The target is procollagen-lysine,2-oxoglutarate 5-dioxygenase 3.

Target sequence: MGRAWHCCQGLSAHCAQDSRLAGGYENVPTVDIHMKQVGYEDQWLQLLRTYVGPMTEKLFPGYHTKTRAVMNFVVRYRPDEQPSLRPHHDSSTFTLNVALNHKGLDYEGGGCRFLRYDCVVSAPRKGWGLLHPGRLTHYHEGLPTTRGTRYIMVSFVDP

Starting minibinder: GELDRRYDPIGVLLYLDIYSTEEEAEAVLDELRAEQDDPDVVPAIVQLSDDSFVVQLIIKVPRQ

Folding the sequences together gives this model.
Amino acid sequence: MGRAWHCCQGLSAHCAQDSRLAGGYENVPTVDIHMKQVGYEDQWLQLLRTYVGPMTEKLFPGYHTKTRAVMNFVVRYRPDEQPSLRPHHDSSTFTLNVALNHKGLDYEGGGCRFLRYDCVVSAPRKGWGLLHPGRLTHYHEGLPTTRGTRYIMVSFVDP
Amino acid sequence: GELDRRYDPIGVLLYLDIYSTEEEAEAVLDELRAEQDDPDVVPAIVQLSDDSFVVQLIIKVPRQ
Repeated sequence: MGRAWHCCQGLSAHCAQDSRLAGGYENVPTVDIHMKQVGYEDQWLQLLRTYVGPMTEKLFPGYHTKTRAVMNFVVRYRPDEQPSLRPHHDSSTFTLNVALNHKGLDYEGGGCRFLRYDCVVSAPRKGWGLLHPGRLTHYHEGLPTTRGTRYIMVSFVDP
Repeated sequence: GELDRRYDPIGVLLYLDIYSTEEEAEAVLDELRAEQDDPDVVPAIVQLSDDSFVVQLIIKVPRQ
């Protein structure tokens, strides 16, 4: 049953075709593809309510979220553009990063380092996401994409 | 206490696919258990509803 991933596969296909580079966050190259524009917004919002809401209640007690995505965008990393993202906090309660393409085939490197914990999370397989709190102890950086082109979709989930 | 076992993990890796039966999710989990050798990364199944199961890898704070 690939239903949840189906939404992400549709977005990934659009990202590969879209050459727009918005001025995104702090001049990081981004593809500003709103899921409504590609016909997946309702499915994505349902997935957030069904998936993220209950899971965060079980794993991150003390955080409160209405499971609304405040912002959903695609990030493109390349060695000859923006290969990485400097240390930062997100403005979200929770951030979900979805791997849209294949590590080892489409790109090398990537991943996320949580500096407070000195914890590196390798770039996950296509169709997997990394969900983490956005603020407080979760200061993090995007590790360099060293070859090819890496696409992720980022959802900032509200307070 | 045991209630503290629901801690603040650093994050979770989740497969963005929902399985309709526990059996389907367990097959994926078994594969992950066979591949996973990091004690700070815990494969798990979360039941979201009667017919919705997801597979995740819980990333715990490393112990010293």

All structures and binding effects described here come from computation, not measurement.

Problem: Binder Leu16 contacts target Tyr51 and Val98, and its loop neighbour Asp17 touches target Met1. How are L16K and D17K expected to affect binding relative to the reference, the best design so far?

Solution: Binding is likely impaired, so the starting design stays. No reliable pose emerges. Burying charge at position 16 may be costly, but so may the charge reversal beside it.

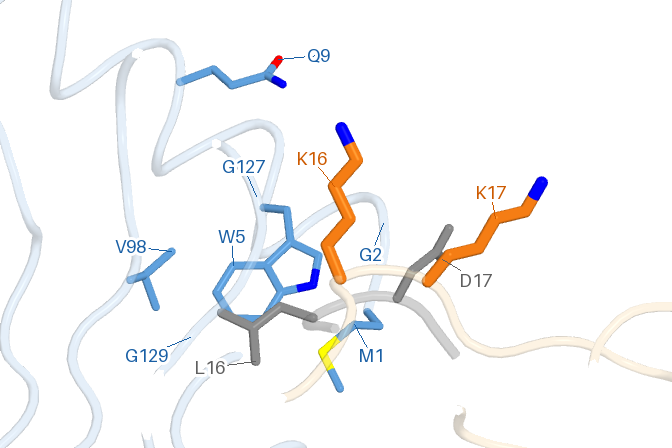
L16K and D17K near target Met1, Trp5 and Val98, with old side chains gray, new ones orange and target residues blue. Only one of the repeated predictions is pictured each time, with dashes for its possible hydrogen bonds; a bond that most other predictions lack is treated as absent in the text.

Problem: Binder Tyr7 only grazes target Leu59, Phe60 and Pro61, as binder Gln47 does target Lys58. What's the likely effect of Y7V with Q47L?

Solution: Likely no real change, and neither is kept. Neither new residue holds a steady contact, suggesting that both positions are peripheral.

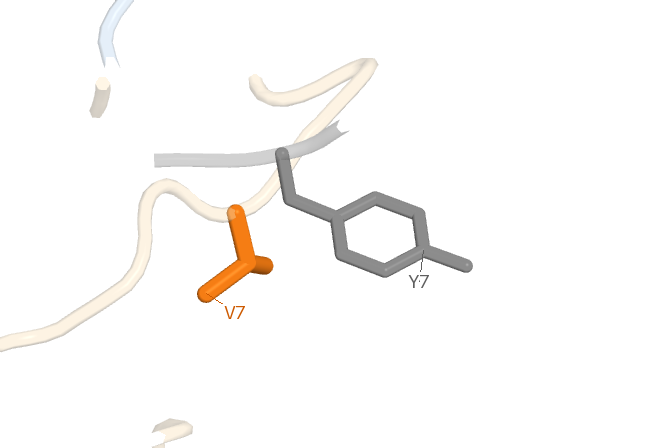
Y7V, with the old binder overlaid on the new pose and no target residue close enough to draw.

Problem: Binder Leu14 lies against target Tyr51, Met55 and Leu131, and binder Leu57 against target Trp128. Where does a candidate with L14V and L57A stand?

Solution: Far ahead in predicted binding, and it becomes the reference. Val14 keeps target Tyr51 and the backbone hydrogen bond to target Gly129, while Ala57 scarcely reaches the tryptophan. Binder Gln56 gains a hydrogen bond to the tyrosine. Smaller side chains may let the binder seat better, though neither substitution can be credited alone.

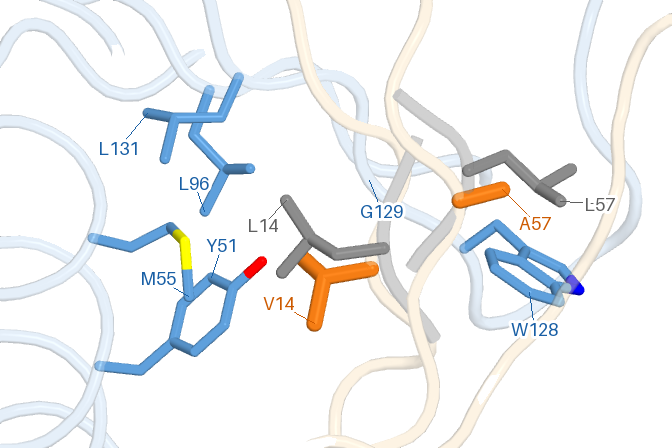
L14V and L57A with target Tyr51, Met55 and Trp128.

Problem: Binder Ile10 nestles among target Phe114, Tyr117 and Cys119, while binder Asp17 now meets target Gly2, Arg3 and Ala4. Any binding benefit from I10A with D17E?

Solution: None, the pair is a large predicted liability. Of those three hydrophobic partners, Ala10 retains only target Phe114. Glu17 loses the aspartate's hydrogen bonds, and the binder shifts. Either loss could be responsible.

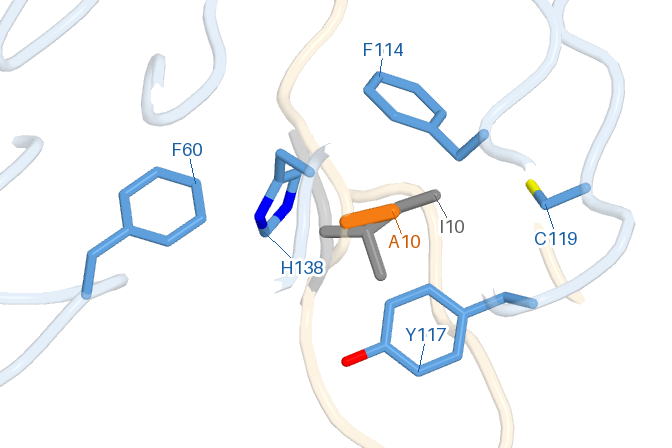
I10A beside target Phe114, Tyr117 and Cys119.

Problem: Binder Ile10 occupies that same patch, and binder Tyr15 rests on target Gly127 and Trp128. Do I10V and Y15R hurt binding?

Solution: No, they are predicted to help, and both join the reference. Val10 keeps the isoleucine's partners. Arg15 preserves the tyrosine's packing and adds hydrogen bonds to the backbone of target Lys126 and Gly127, a plausible but unisolated source of the gain.

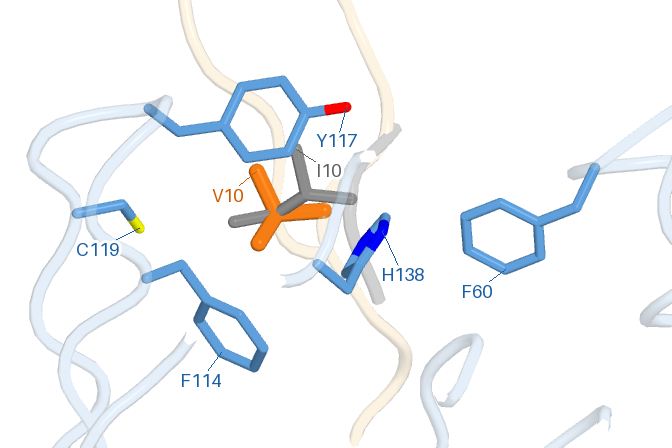
I10V beside target Phe114, Tyr117 and Cys119.

Problem: Binder Asp8 touches target Tyr117, and binder Arg15 bonds to target Lys126 and Gly127. What binding outcome is expected from D8E with R15K?

Solution: Likely comparable to the reference, which stays. Glu8 keeps its contact, and Lys15 packs as arginine did without the hydrogen bonds. Those bonds may therefore matter less than they seemed to.

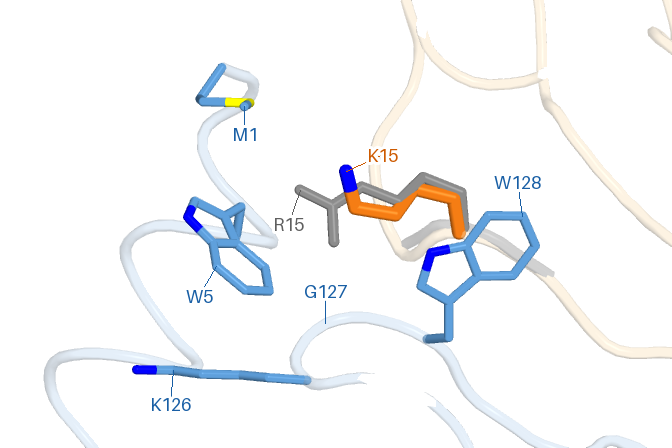
R15K near target Lys126, Gly127 and Trp128.

Problem: Binder Glu2 has no stable partner, while binder Gly11 skims target Phe60, Leu130, Leu131 and His132. What's the likely effect of E2L with G11P?

Solution: Likely a large loss in binding. Pro11 meets target Phe114, but binder Val10 loses its hydrophobic patch. Proline restricts the backbone and lacks an amide hydrogen, so it may distort this strand.

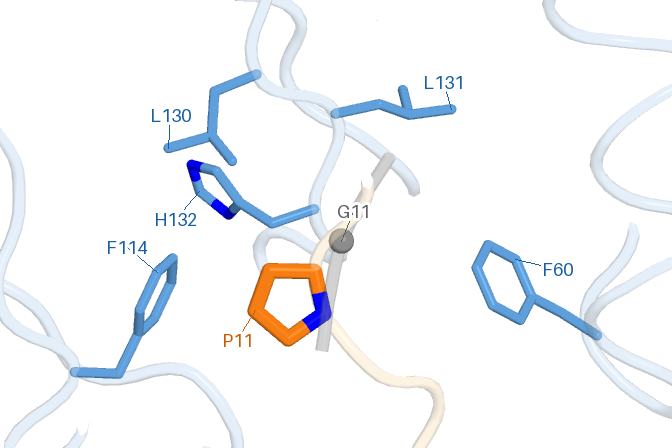
G11P among target Phe114, Leu130 and Leu131.

Problem: Binder Asp8 leans on target Tyr117, and binder Gly11 lightly brushes the target. Where does D8E with G11P stand?

Solution: Far behind the reference in modelled binding. Glu8 holds its contact, and Pro11 presses against target Phe114 and Leu130. Since D8E was tolerated earlier and both proline candidates fare badly, proline is the probable cause.

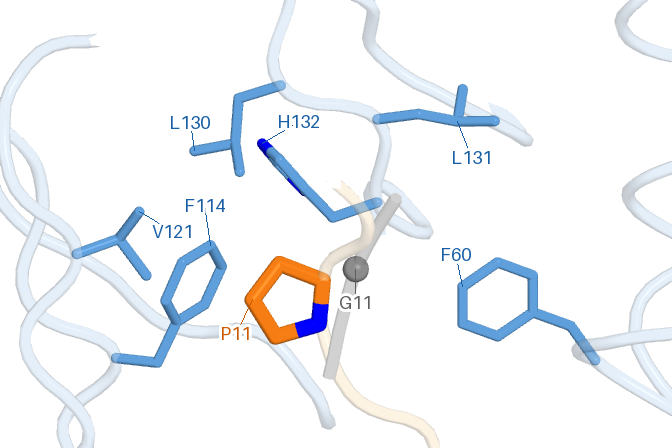
G11P with target Phe114, Val121 and Leu130.

Problem: Binder Pro9 touches target Phe60, and binder Arg15 bonds to the target backbone. Any binding benefit from P9V with R15K?

Solution: No predicted benefit, no harm, and the reference stands. Val9 still reaches target Phe60, and Lys15 lies along target Gly127 and Trp128. Retaining this packing appears sufficient.

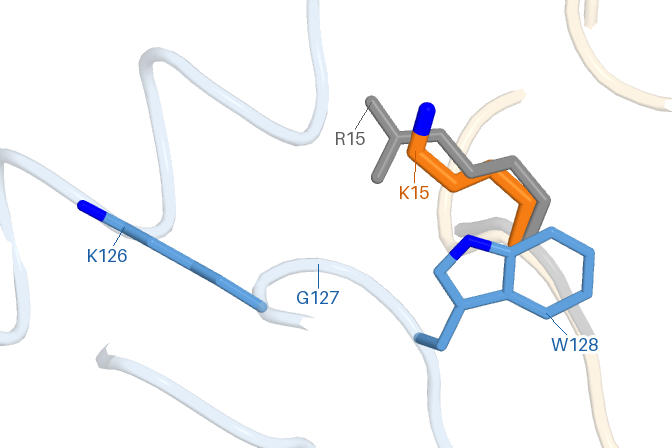
R15K alongside target Lys126, Gly127 and Trp128.

Problem: Neither Glu2 nor Ala57 of the binder consistently touches the target. Do E2L and A57E hurt binding?

Solution: Yes, they are expected to hurt. Leu2 reaches target Lys58, Glu57 finds no partner, and binder Glu35 loses its packing against target Arg125. These contacts do not clearly explain the decline.

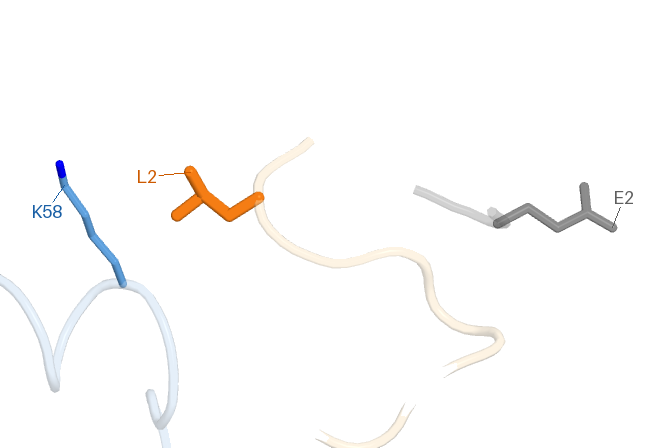
E2L near target Lys58, with the old binder overlaid on the new pose.

Problem: Binder Gly11 skims the target surface, while binder Leu13 fits against target Pro124, Trp128 and Leu130. What binding outcome is expected from G11R with L13I?

Solution: Likely severely impaired, with no dependable pose to inspect. Arginine may be too bulky for the glycine's space, although the differently branched isoleucine could contribute.

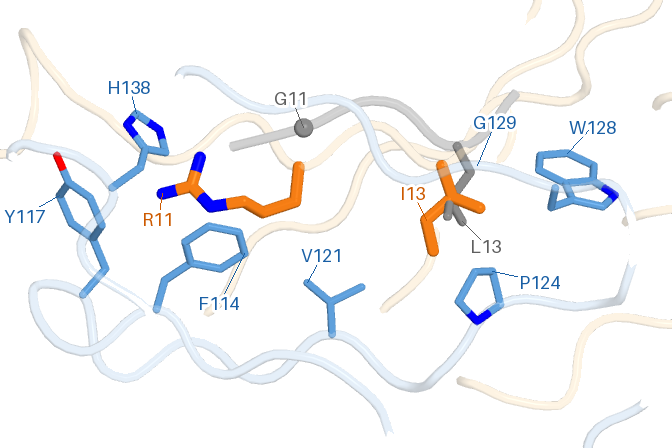
G11R and L13I near target Phe114, Pro124 and Trp128.

Problem: Binder Pro9 contacts target Phe60, and binder Val12 pairs its backbone with target Leu131. What's the likely effect of P9M with V12F?

Solution: Likely a loss in binding. Both new residues reach target Leu59 and Phe60, and Phe12 also meets target Met55 and Leu131. However, binder Ile18, Leu48 and Gln56 lose contacts, so the added bulk may disturb the fit elsewhere.

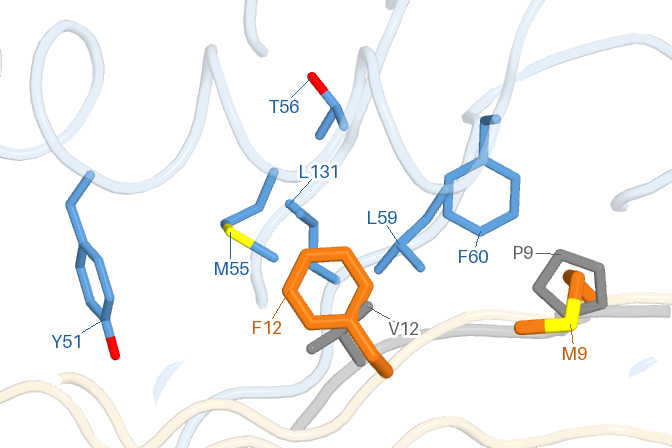
V12F and P9M with target Met55, Leu59, Phe60 and Leu131.

Problem: Binder Leu48 sits against target Thr50 and Tyr51, while binder Val55 grazes target Trp128. Where does L48I with V55M stand?

Solution: Far behind the reference, by prediction. Met55 gains packing against the tryptophan, but Ile48 hardly reaches its partners. Branching nearer the backbone may suit this target helix poorly, though the methionine could share the blame.

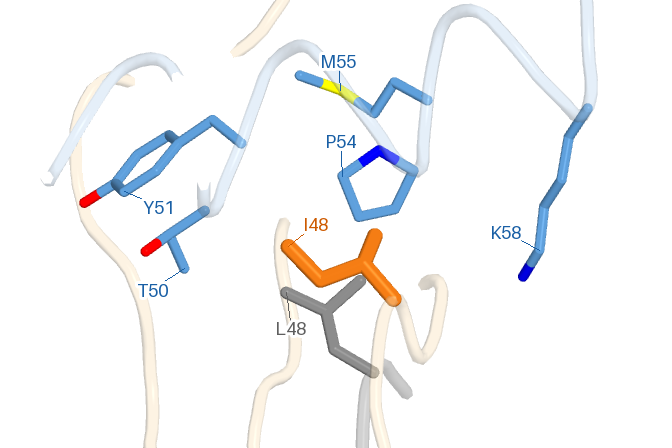
L48I near target Thr50 and Tyr51, with the old binder overlaid on the new pose.

Problem: Binder Leu13 meets target Pro124, Trp128 and Leu130, and binder Leu48 covers target Thr50 and Tyr51. Any binding benefit from L13I with L48G?

Solution: None, a large loss is predicted. Ile13 keeps the same partners, but Gly48 only brushes target Tyr51, and the binder moves. Losing Leu48 is a plausible cause, yet both L13I candidates also fare badly.

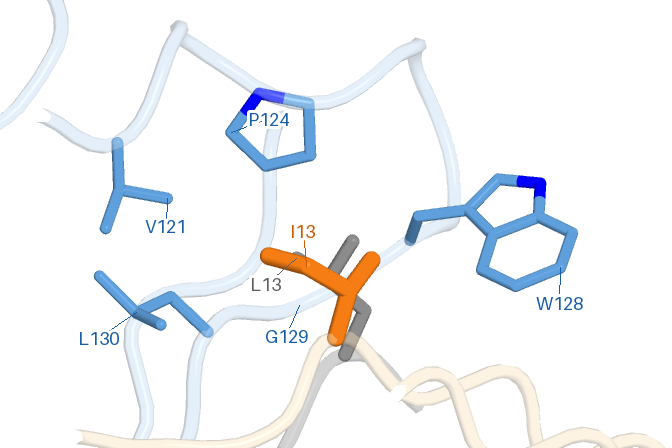
L13I among target Pro124, Trp128 and Leu130.

Problem: Binder Val10 contacts target Phe114, Tyr117 and Cys119, while binder Val12 bonds to target Leu131. Do V10H and V12M hurt binding?

Solution: Yes, predicted binding suffers greatly. His10 trades packing against target Cys119 for target His138, and Met12 reaches target Met55, Leu59 and Leu131. Binder Asp8, Ile18 and Leu48 lose contacts. A polar ring may suit the hydrophobic patch poorly, and bulk at position 12 is again suspect.

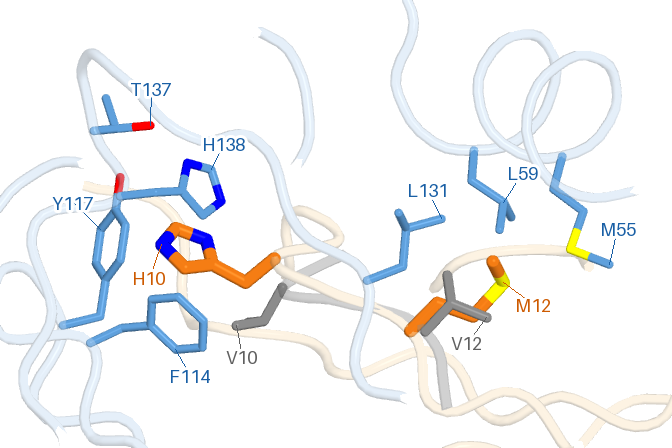
V10H and V12M with target Met55, Phe114, Leu131 and His138.

Problem: Binder Val14 and Val54 both touch target Tyr51, and the former also pairs with target Gly129. What binding outcome is expected from V14A with V54P?

Solution: Likely greatly impaired, and the binder cannot be placed with confidence. Alanine may trim position 14 too far, or proline may disrupt the binder's third strand.

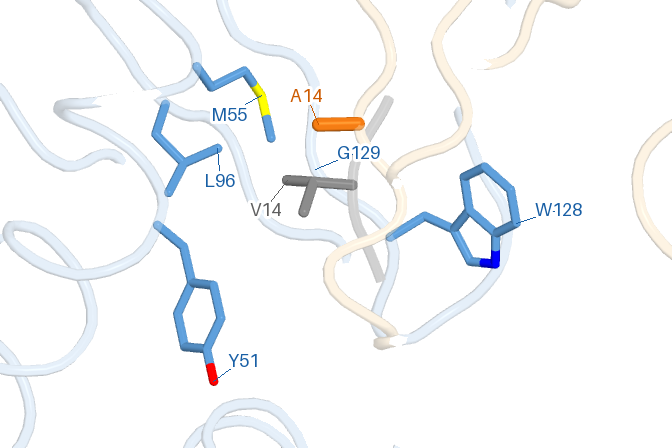
V14A near target Tyr51, Met55 and Gly129.

Problem: Binder Arg15 bonds to target Lys126 and Gly127, while binder Val41 makes no lasting target contact. What's the likely effect of R15K with V41I?

Solution: Likely no real change, so the reference stays. Lys15 again keeps the packing without the hydrogen bonds, and Ile41 gains no steady partner. Both conservative substitutions appear tolerated.

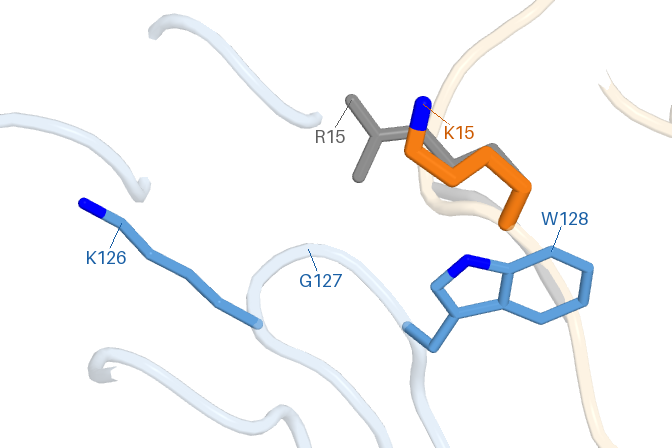
R15K beside target Lys126, Gly127 and Trp128.

The best design carries I10V, L14V, Y15R and L57A, and is predicted to bind far better than the start.

Final sequence: GELDRRYDPVGVLVRLDIYSTEEEAEAVLDELRAEQDDPDVVPAIVQLSDDSFVVQAIIKVPRQ

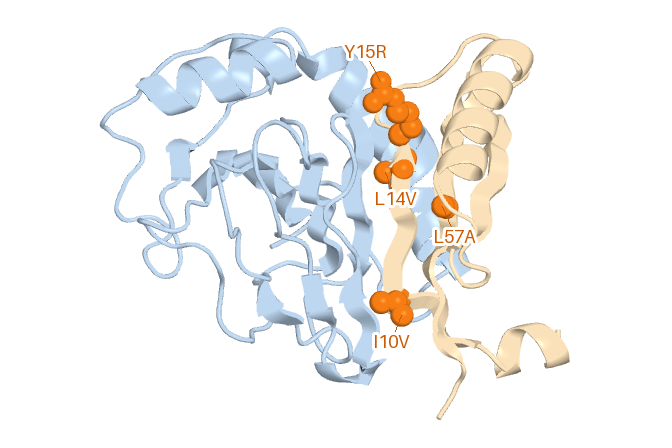
The final complex, with the target pale blue, the binder pale orange and the substituted side chains as orange spheres.

The predictions favor a binder strand whose Val12 and Val14 pair with the backbone of target Leu131 and Gly129. Along it, they favor a branched hydrophobic residue at position 10 for target Phe114, Tyr117 and Cys119, glycine at 11, compact valines at 12 and 14, leucine at 13, and arginine or lysine at 15 against target Trp128. Beyond that strand, binder Leu48, Val54 and Gln56 gather around target Tyr51, binder Glu35 forms a salt bridge with target Arg125, and binder position 57 stays small.

They disfavor proline at binder position 11 and, less certainly because substitutions came in pairs, bulk at 11 or 12, alanine at 10 or 14, lysines at 16 and 17, proline at 54, and replacing Leu48. Extra local contacts do not ensure better predicted binding when packing elsewhere is lost.